Interviewer: The target is a VapC family toxin from a type II toxin-antitoxin system in Pseudomonadota: MHVDASALTAMLLREPERDEFIDRLTLPGNKTTSAVSVLETIMAVRRALGAGTDALEAVRSILDKAQIEIAPIDESLIDGLADTHLRYGKGSGSPARLNLGDCFSYALAKRAQVPLLYKGDDFSHTDLA

The starting binder is an antibody Fv: VH: QVQLQQSGAELVKPGASVKLSCKASGYTFTDYDIYWVKQRPGQGLEWIGEIWTYNGKTNFNEKFKSKATLTVDKSSSTAYMQLSSLTSEDSAVYYCTREGVVTYWGQGTLVTVSA VL: DIQMTQSPASLSVSVGETVTITCRASENVHGFLAWYQQKQGKSPQLLVYAASKLADGVPSRFSGSGSGTQYSLKINSLQSEDFGSYYCQHDFFAPYTFGGGTKLEIK

Where do they meet?

Designer: On a largely helical surface. The heavy chain faces target P16 and the acidic D19, E20 and D23, the light chain covers target L49 through I62, and both reach target R14. Numbering runs sequentially along each chain. Every structure and binding effect here is computed, not measured. Each trial is compared with the reference, the best design so far.

Interviewer: What happens to affinity with light-chain F32V?

Designer: Predicted affinity falls sharply. This CDR-L1 ring lies against target L49, T53 and A58, and with valine the complex cannot be modelled reliably. Valine is probably too short to cover that patch.

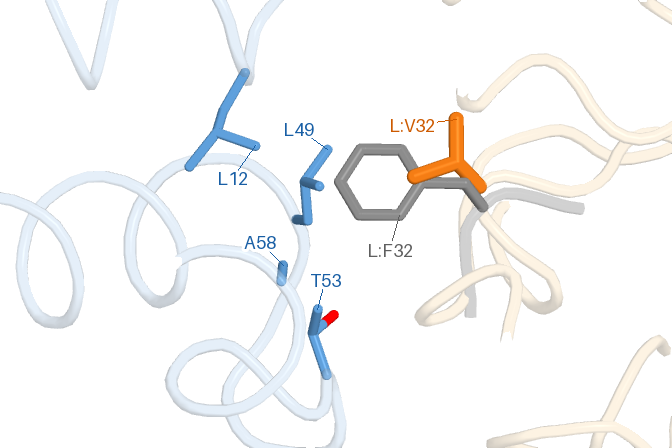
Light-chain F32V near target L49, T53 and A58, with the old side chain gray, the new one orange and target residues blue. Throughout, dashed lines are the polar contacts of just the one model drawn; some don't hold up in repeat predictions, and the text doesn't count them.

Interviewer: Would heavy-chain N55S bind better or worse?

Designer: Neither, the prediction is about the same. In CDR-H2, asparagine hydrogen-bonds to target D23, while serine finds no lasting partner. Heavy-chain Y54 also loses contacts, but the light chain gains some, which may compensate. The reference stays.

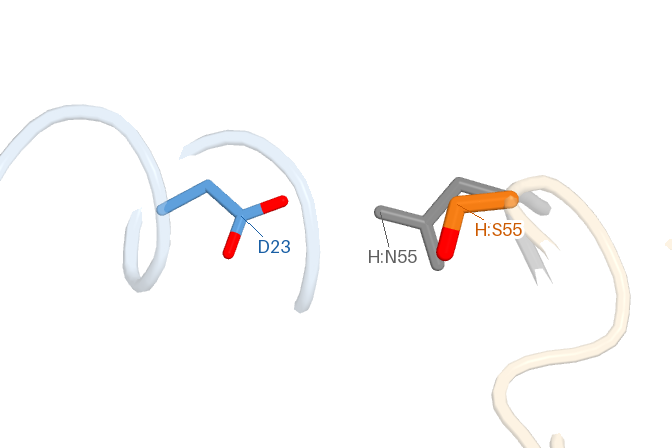
Heavy-chain N55S beside target D23.

Interviewer: Is the binder worse after light-chain S52Q?

Designer: No, it is predicted to bind better. The CDR-L2 serine only grazes target G52, whereas glutamine rests against it, and light-chain H30 gains contact with target S61. The longer side chain plausibly reaches backbone that glycine leaves exposed. This becomes the reference.

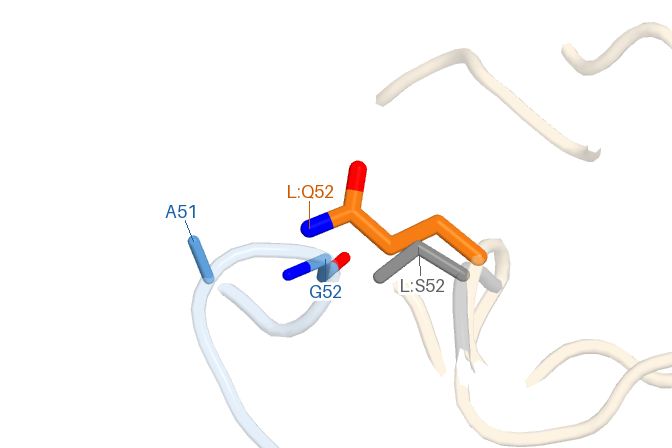
Light-chain S52Q beside target A51 and G52.

Interviewer: Does heavy-chain G100V cost us anything?

Designer: Yes, a great deal of predicted binding. This CDR-H3 glycine just brushes target R14, and valine leaves no dependable model of the complex. The loop may need glycine's small size or its backbone freedom.

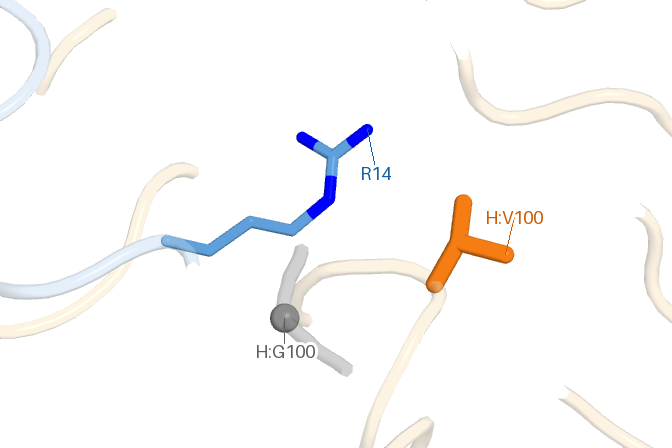
Heavy-chain G100V near target R14, with the variant laid onto the earlier design's pose.

Interviewer: How would you categorise heavy-chain D31G and Y54W with light-chain Y96R?

Designer: Strongly affinity-reducing, by prediction. In the reference, heavy-chain D31 touches target P16, heavy-chain Y54 meets target D19, E20 and D23, and light-chain Y96 hydrogen-bonds to target R14. The variant has no trustworthy placement. Arginine might repel target R14, but no single replacement can be blamed.

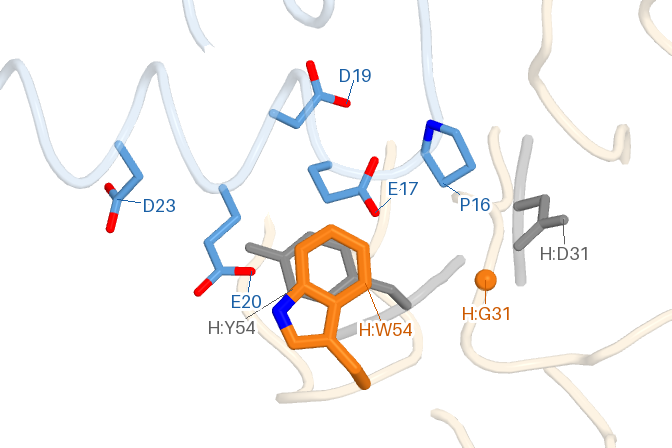
Heavy-chain Y54W and D31G near target P16, D19, E20 and D23.

Interviewer: How would you characterise heavy-chain W52R?

Designer: Very unfavourable: predicted binding suffers badly. The CDR-H2 tryptophan spans target D19, I22 and D23, and with arginine the binding geometry becomes uncertain. A positive charge looks suited to those aspartates, but the broad ring against target I22 seems to matter more.

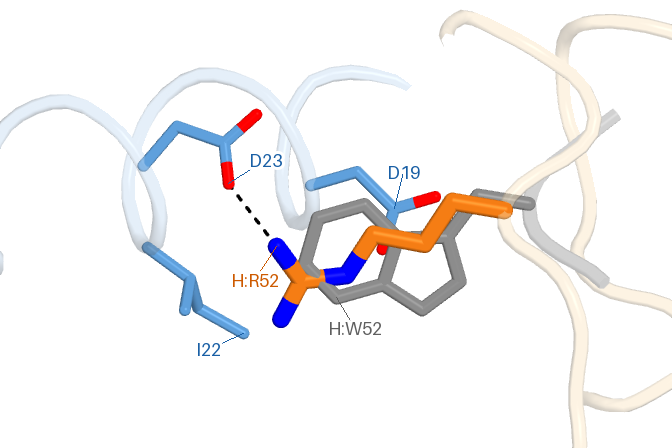
Heavy-chain W52R beside target D19, I22 and D23.

Interviewer: What do heavy-chain D31E and Y54I with light-chain F92V do to affinity?

Designer: Computed affinity falls steeply. Heavy-chain E31 still touches target P16, but heavy-chain I54 gives up tyrosine's contacts with the acidic helix. In CDR-L3, V92 leaves target A58 and S61 and only skims R14 and R18, while neighbouring F93 loses target I62. Removing the rings probably hurts, though their shares cannot be separated.

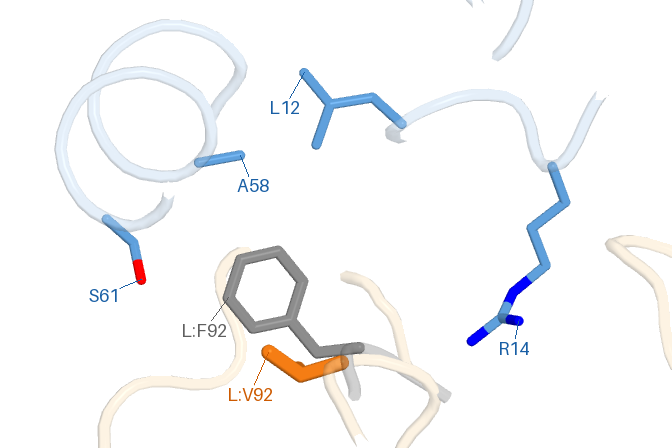
Light-chain F92V near target L12, R14, A58 and S61.

Interviewer: If I order light-chain F93Y, should I expect better or worse binding?

Designer: Worse; predicted binding drops. The CDR-L3 phenylalanine contacts target I22 and I62, while tyrosine lies against K65 instead. Light-chain H30 loses target A58 and S61, although heavy-chain N55 gains a hydrogen bond to target D23. The added hydroxyl may sit poorly beside the isoleucines.

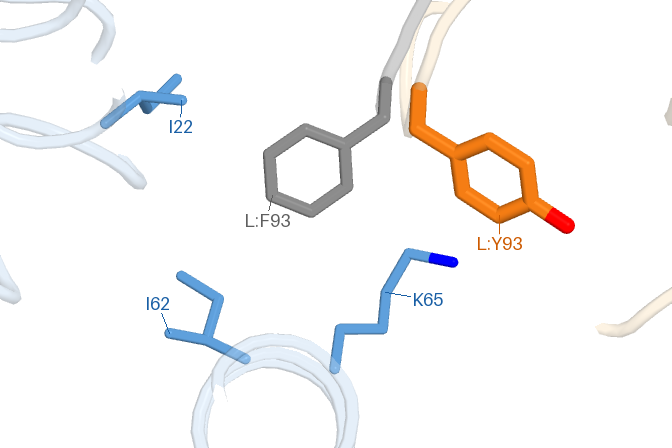
Light-chain F93Y near target I22, I62 and K65.

Interviewer: Is it a worse binder after heavy-chain D31F and W52R with light-chain Q52S?

Designer: Yes, far worse in the prediction. These positions contact target P16, the D19 to D23 stretch and G52 respectively, and the variant yields no convincing complex. W52R does that much alone, and Q52S undoes a gain, so we learn little about D31F.

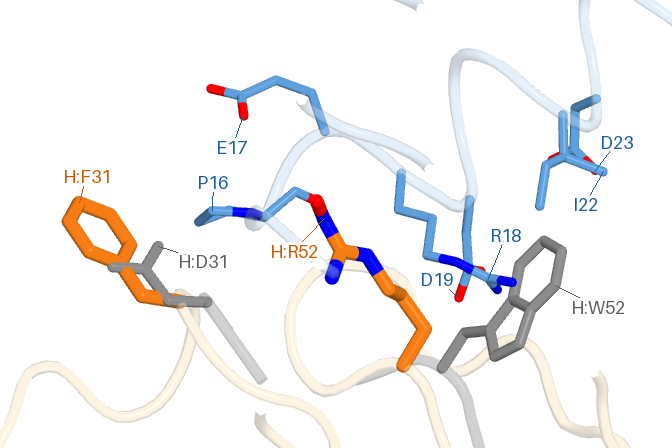
Heavy-chain W52R and D31F near target P16, D19, I22 and D23.

Interviewer: Is there a cost to heavy-chain D33E?

Designer: Yes, much of the predicted binding is lost. This CDR-H1 aspartate sits near the like charge of target D19, and with glutamate no reliable arrangement emerges. The longer side chain might worsen the repulsion or crowd the interface.

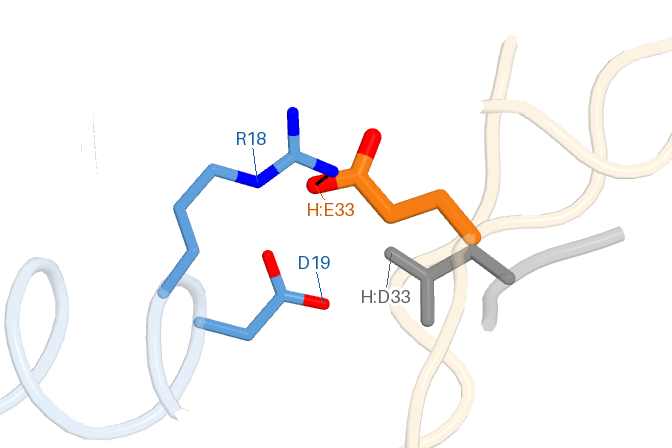
Heavy-chain D33E near target R18 and D19.

Interviewer: Which category fits heavy-chain E99W and V101K with light-chain K53I?

Designer: Affinity-reducing, by a wide predicted margin. In CDR-H3, E99 forms salt bridges with target R14 and R18, and V101 touches target L49. Light-chain K53 also meets L49 and hydrogen-bonds to the target's A48 backbone. The variant cannot be placed with confidence. Tryptophan's bulk or a charge beside leucine could be responsible, but neither is tested alone.

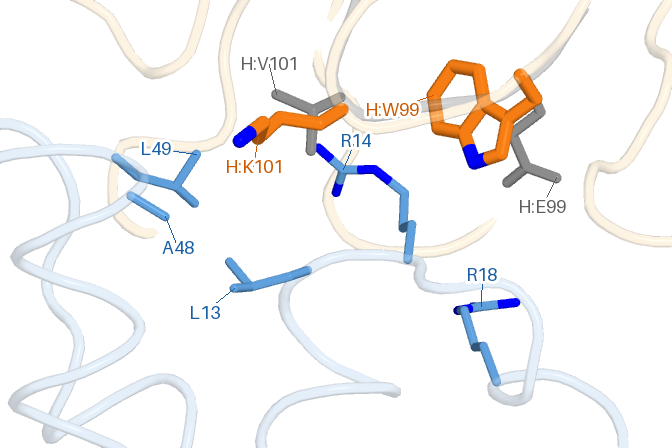
Heavy-chain V101K and E99W near target R14, R18 and L49.

Interviewer: What is the effect of heavy-chain G100P?

Designer: Highly unfavourable for modelled binding. Proline makes fuller contact with target R14 than glycine does, but heavy-chain V101 comes away from target L49. Together with the valine result, this suggests the loop needs glycine to position its neighbours.

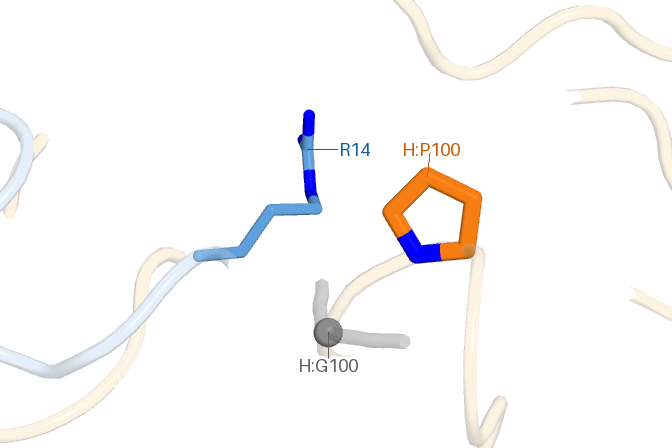
Heavy-chain G100P beside target R14, with the old binder laid onto the new pose.

Interviewer: Where does affinity go with light-chain A50L?

Designer: Predicted affinity falls a long way. This CDR-L2 alanine nestles against target L49, and leucine leaves the binding mode unresolved. The partner is hydrophobic, but there is probably little room for more side chain.

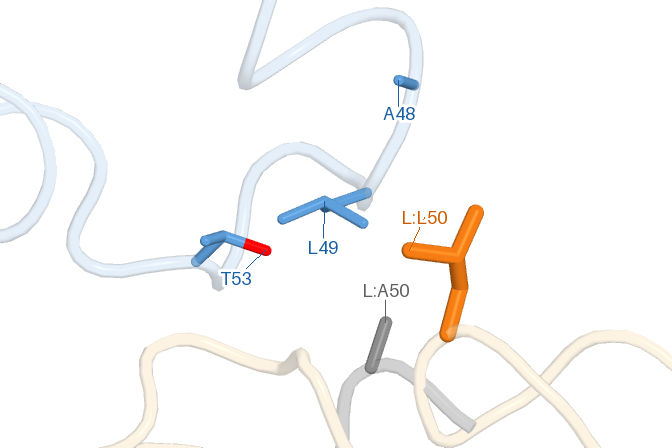
Light-chain A50L near target A48, L49 and T53.

Interviewer: Would light-chain H30F, A50P and F92L make a better or worse binder to order?

Designer: Much worse, as predicted. F30 keeps histidine's contacts and adds packing against target D54, and P50 reaches target T53 as well as L49. But L92 leaves target A58 and S61. Heavy-chain V101 also loses target L49, and light-chain A51 and K53 lose contacts, despite new heavy-chain hydrogen bonds. The missing ring or a distorted CDR-L2 could explain it.

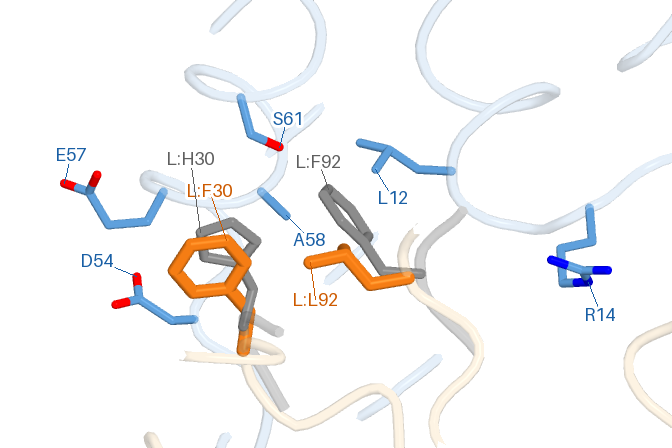
Light-chain H30F and F92L near target D54, E57, A58 and S61.

Interviewer: Do light-chain H30S, A51Q and F93M leave us with a worse binder?

Designer: Yes, it is expected to bind far worse. S30 keeps the backbone hydrogen bond to target D54 but sheds histidine's packing against E57, A58 and S61. Q51 still meets target G52, while M93 exchanges target I22 and I62 for K65. Light-chain Q52 and F92 also lose packing. Reduced coverage may outweigh the hydrogen bonds gained elsewhere, but no replacement is isolated.

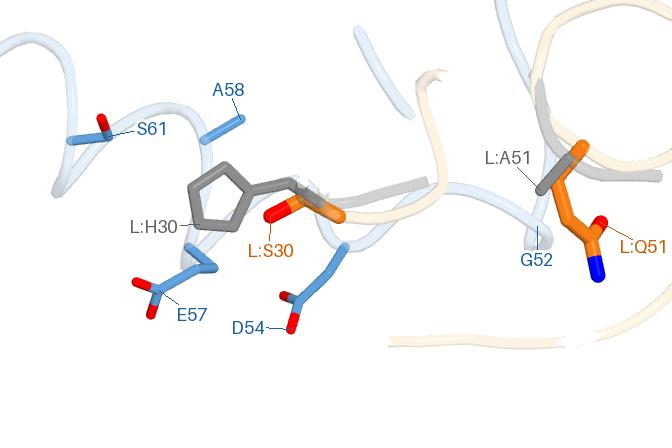
Light-chain H30S and A51Q near target G52, D54, E57, A58 and S61.

Interviewer: Does heavy-chain E99A with light-chain H30L and K53V cost any binding?

Designer: No, it gains predicted binding and becomes the reference. Light-chain L30 keeps the backbone bond to target D54 and lies against D54, E57 and A58, though no longer S61. Heavy-chain N55 regains its bond to target D23. Yet heavy-chain A99 forfeits the salt bridges, and light-chain V53 loses the bond to target A48 and scarcely reaches L49. The contacts don't readily explain the gain, which belongs to the whole combination.

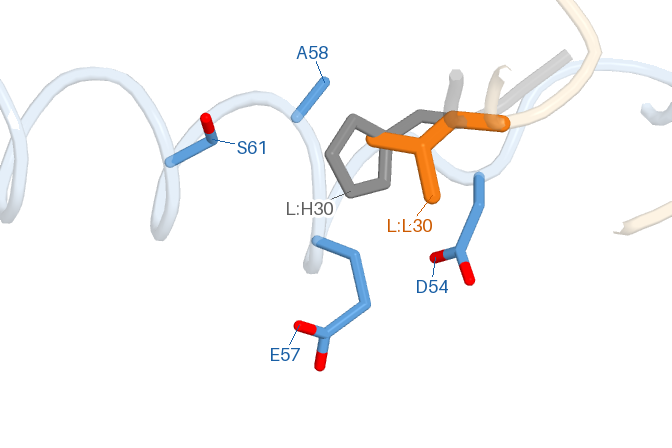
Light-chain H30L beside target D54, E57, A58 and S61.

Interviewer: How would you categorise light-chain F93W?

Designer: Affinity-neutral, by prediction. In this reference, phenylalanine rests against target K65. Tryptophan keeps that contact, adds target I62 and hydrogen-bonds to target S61. Those additions bring no clear benefit, so phenylalanine stays.

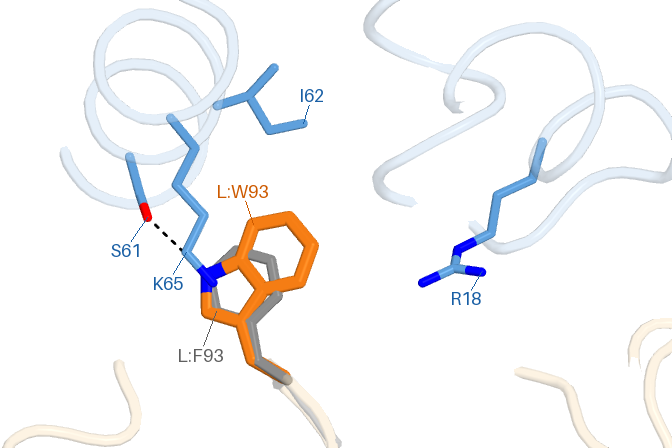
Light-chain F93W near target S61, I62 and K65.

Interviewer: Which design is best overall?

Designer: The one carrying heavy-chain E99A and light-chain H30L, S52Q and K53V. It has a confidently modelled interface and is predicted to bind better than the start. Its sequence is: VH: QVQLQQSGAELVKPGASVKLSCKASGYTFTDYDIYWVKQRPGQGLEWIGEIWTYNGKTNFNEKFKSKATLTVDKSSSTAYMQLSSLTSEDSAVYYCTRAGVVTYWGQGTLVTVSA VL: DIQMTQSPASLSVSVGETVTITCRASENVLGFLAWYQQKQGKSPQLLVYAAQVLADGVPSRFSGSGSGTQYSLKINSLQSEDFGSYYCQHDFFAPYTFGGGTKLEIK

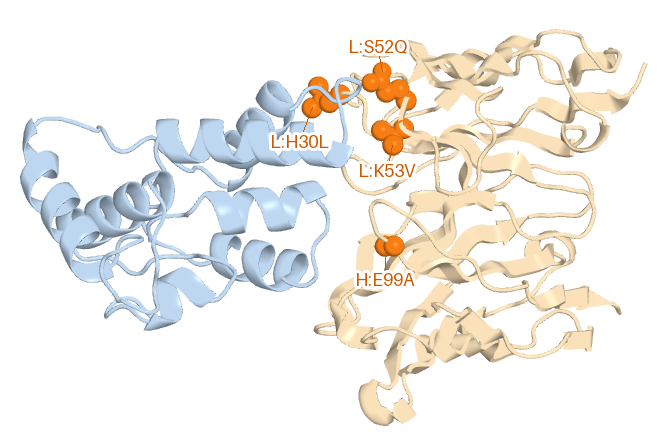
The whole final complex, with the target pale blue, the binder pale orange and side chains that differ from the start as orange spheres.

Interviewer: What does this target want from a binder?

Designer: The predictions favor aromatic rings at heavy-chain W52, against target D19 and I22, and light-chain F32, against target L49, T53 and A58. Heavy-chain Y54 and light-chain F92 also look worth keeping, though they change only in combinations. Light-chain position 93 accepts phenylalanine or tryptophan, while tyrosine does worse in the design where it is tried.

They favor small residues at heavy-chain G100 and light-chain A50, aspartate over glutamate at heavy-chain 33, and glutamine at light-chain 52 to reach target G52. The best design also keeps heavy-chain V101 against target L49, heavy-chain K57 paired with target D23, light-chain D91 and Y96 bonded to target R14, and light-chain L30 bonded through its backbone to target D54.

Some polar contacts appear dispensable, including those of heavy-chain N55 and, in combination, heavy-chain E99 and light-chain K53. The predictions argue against trading the central rings for shorter or charged side chains, enlarging the small residues, or assuming that an extra contact means tighter binding.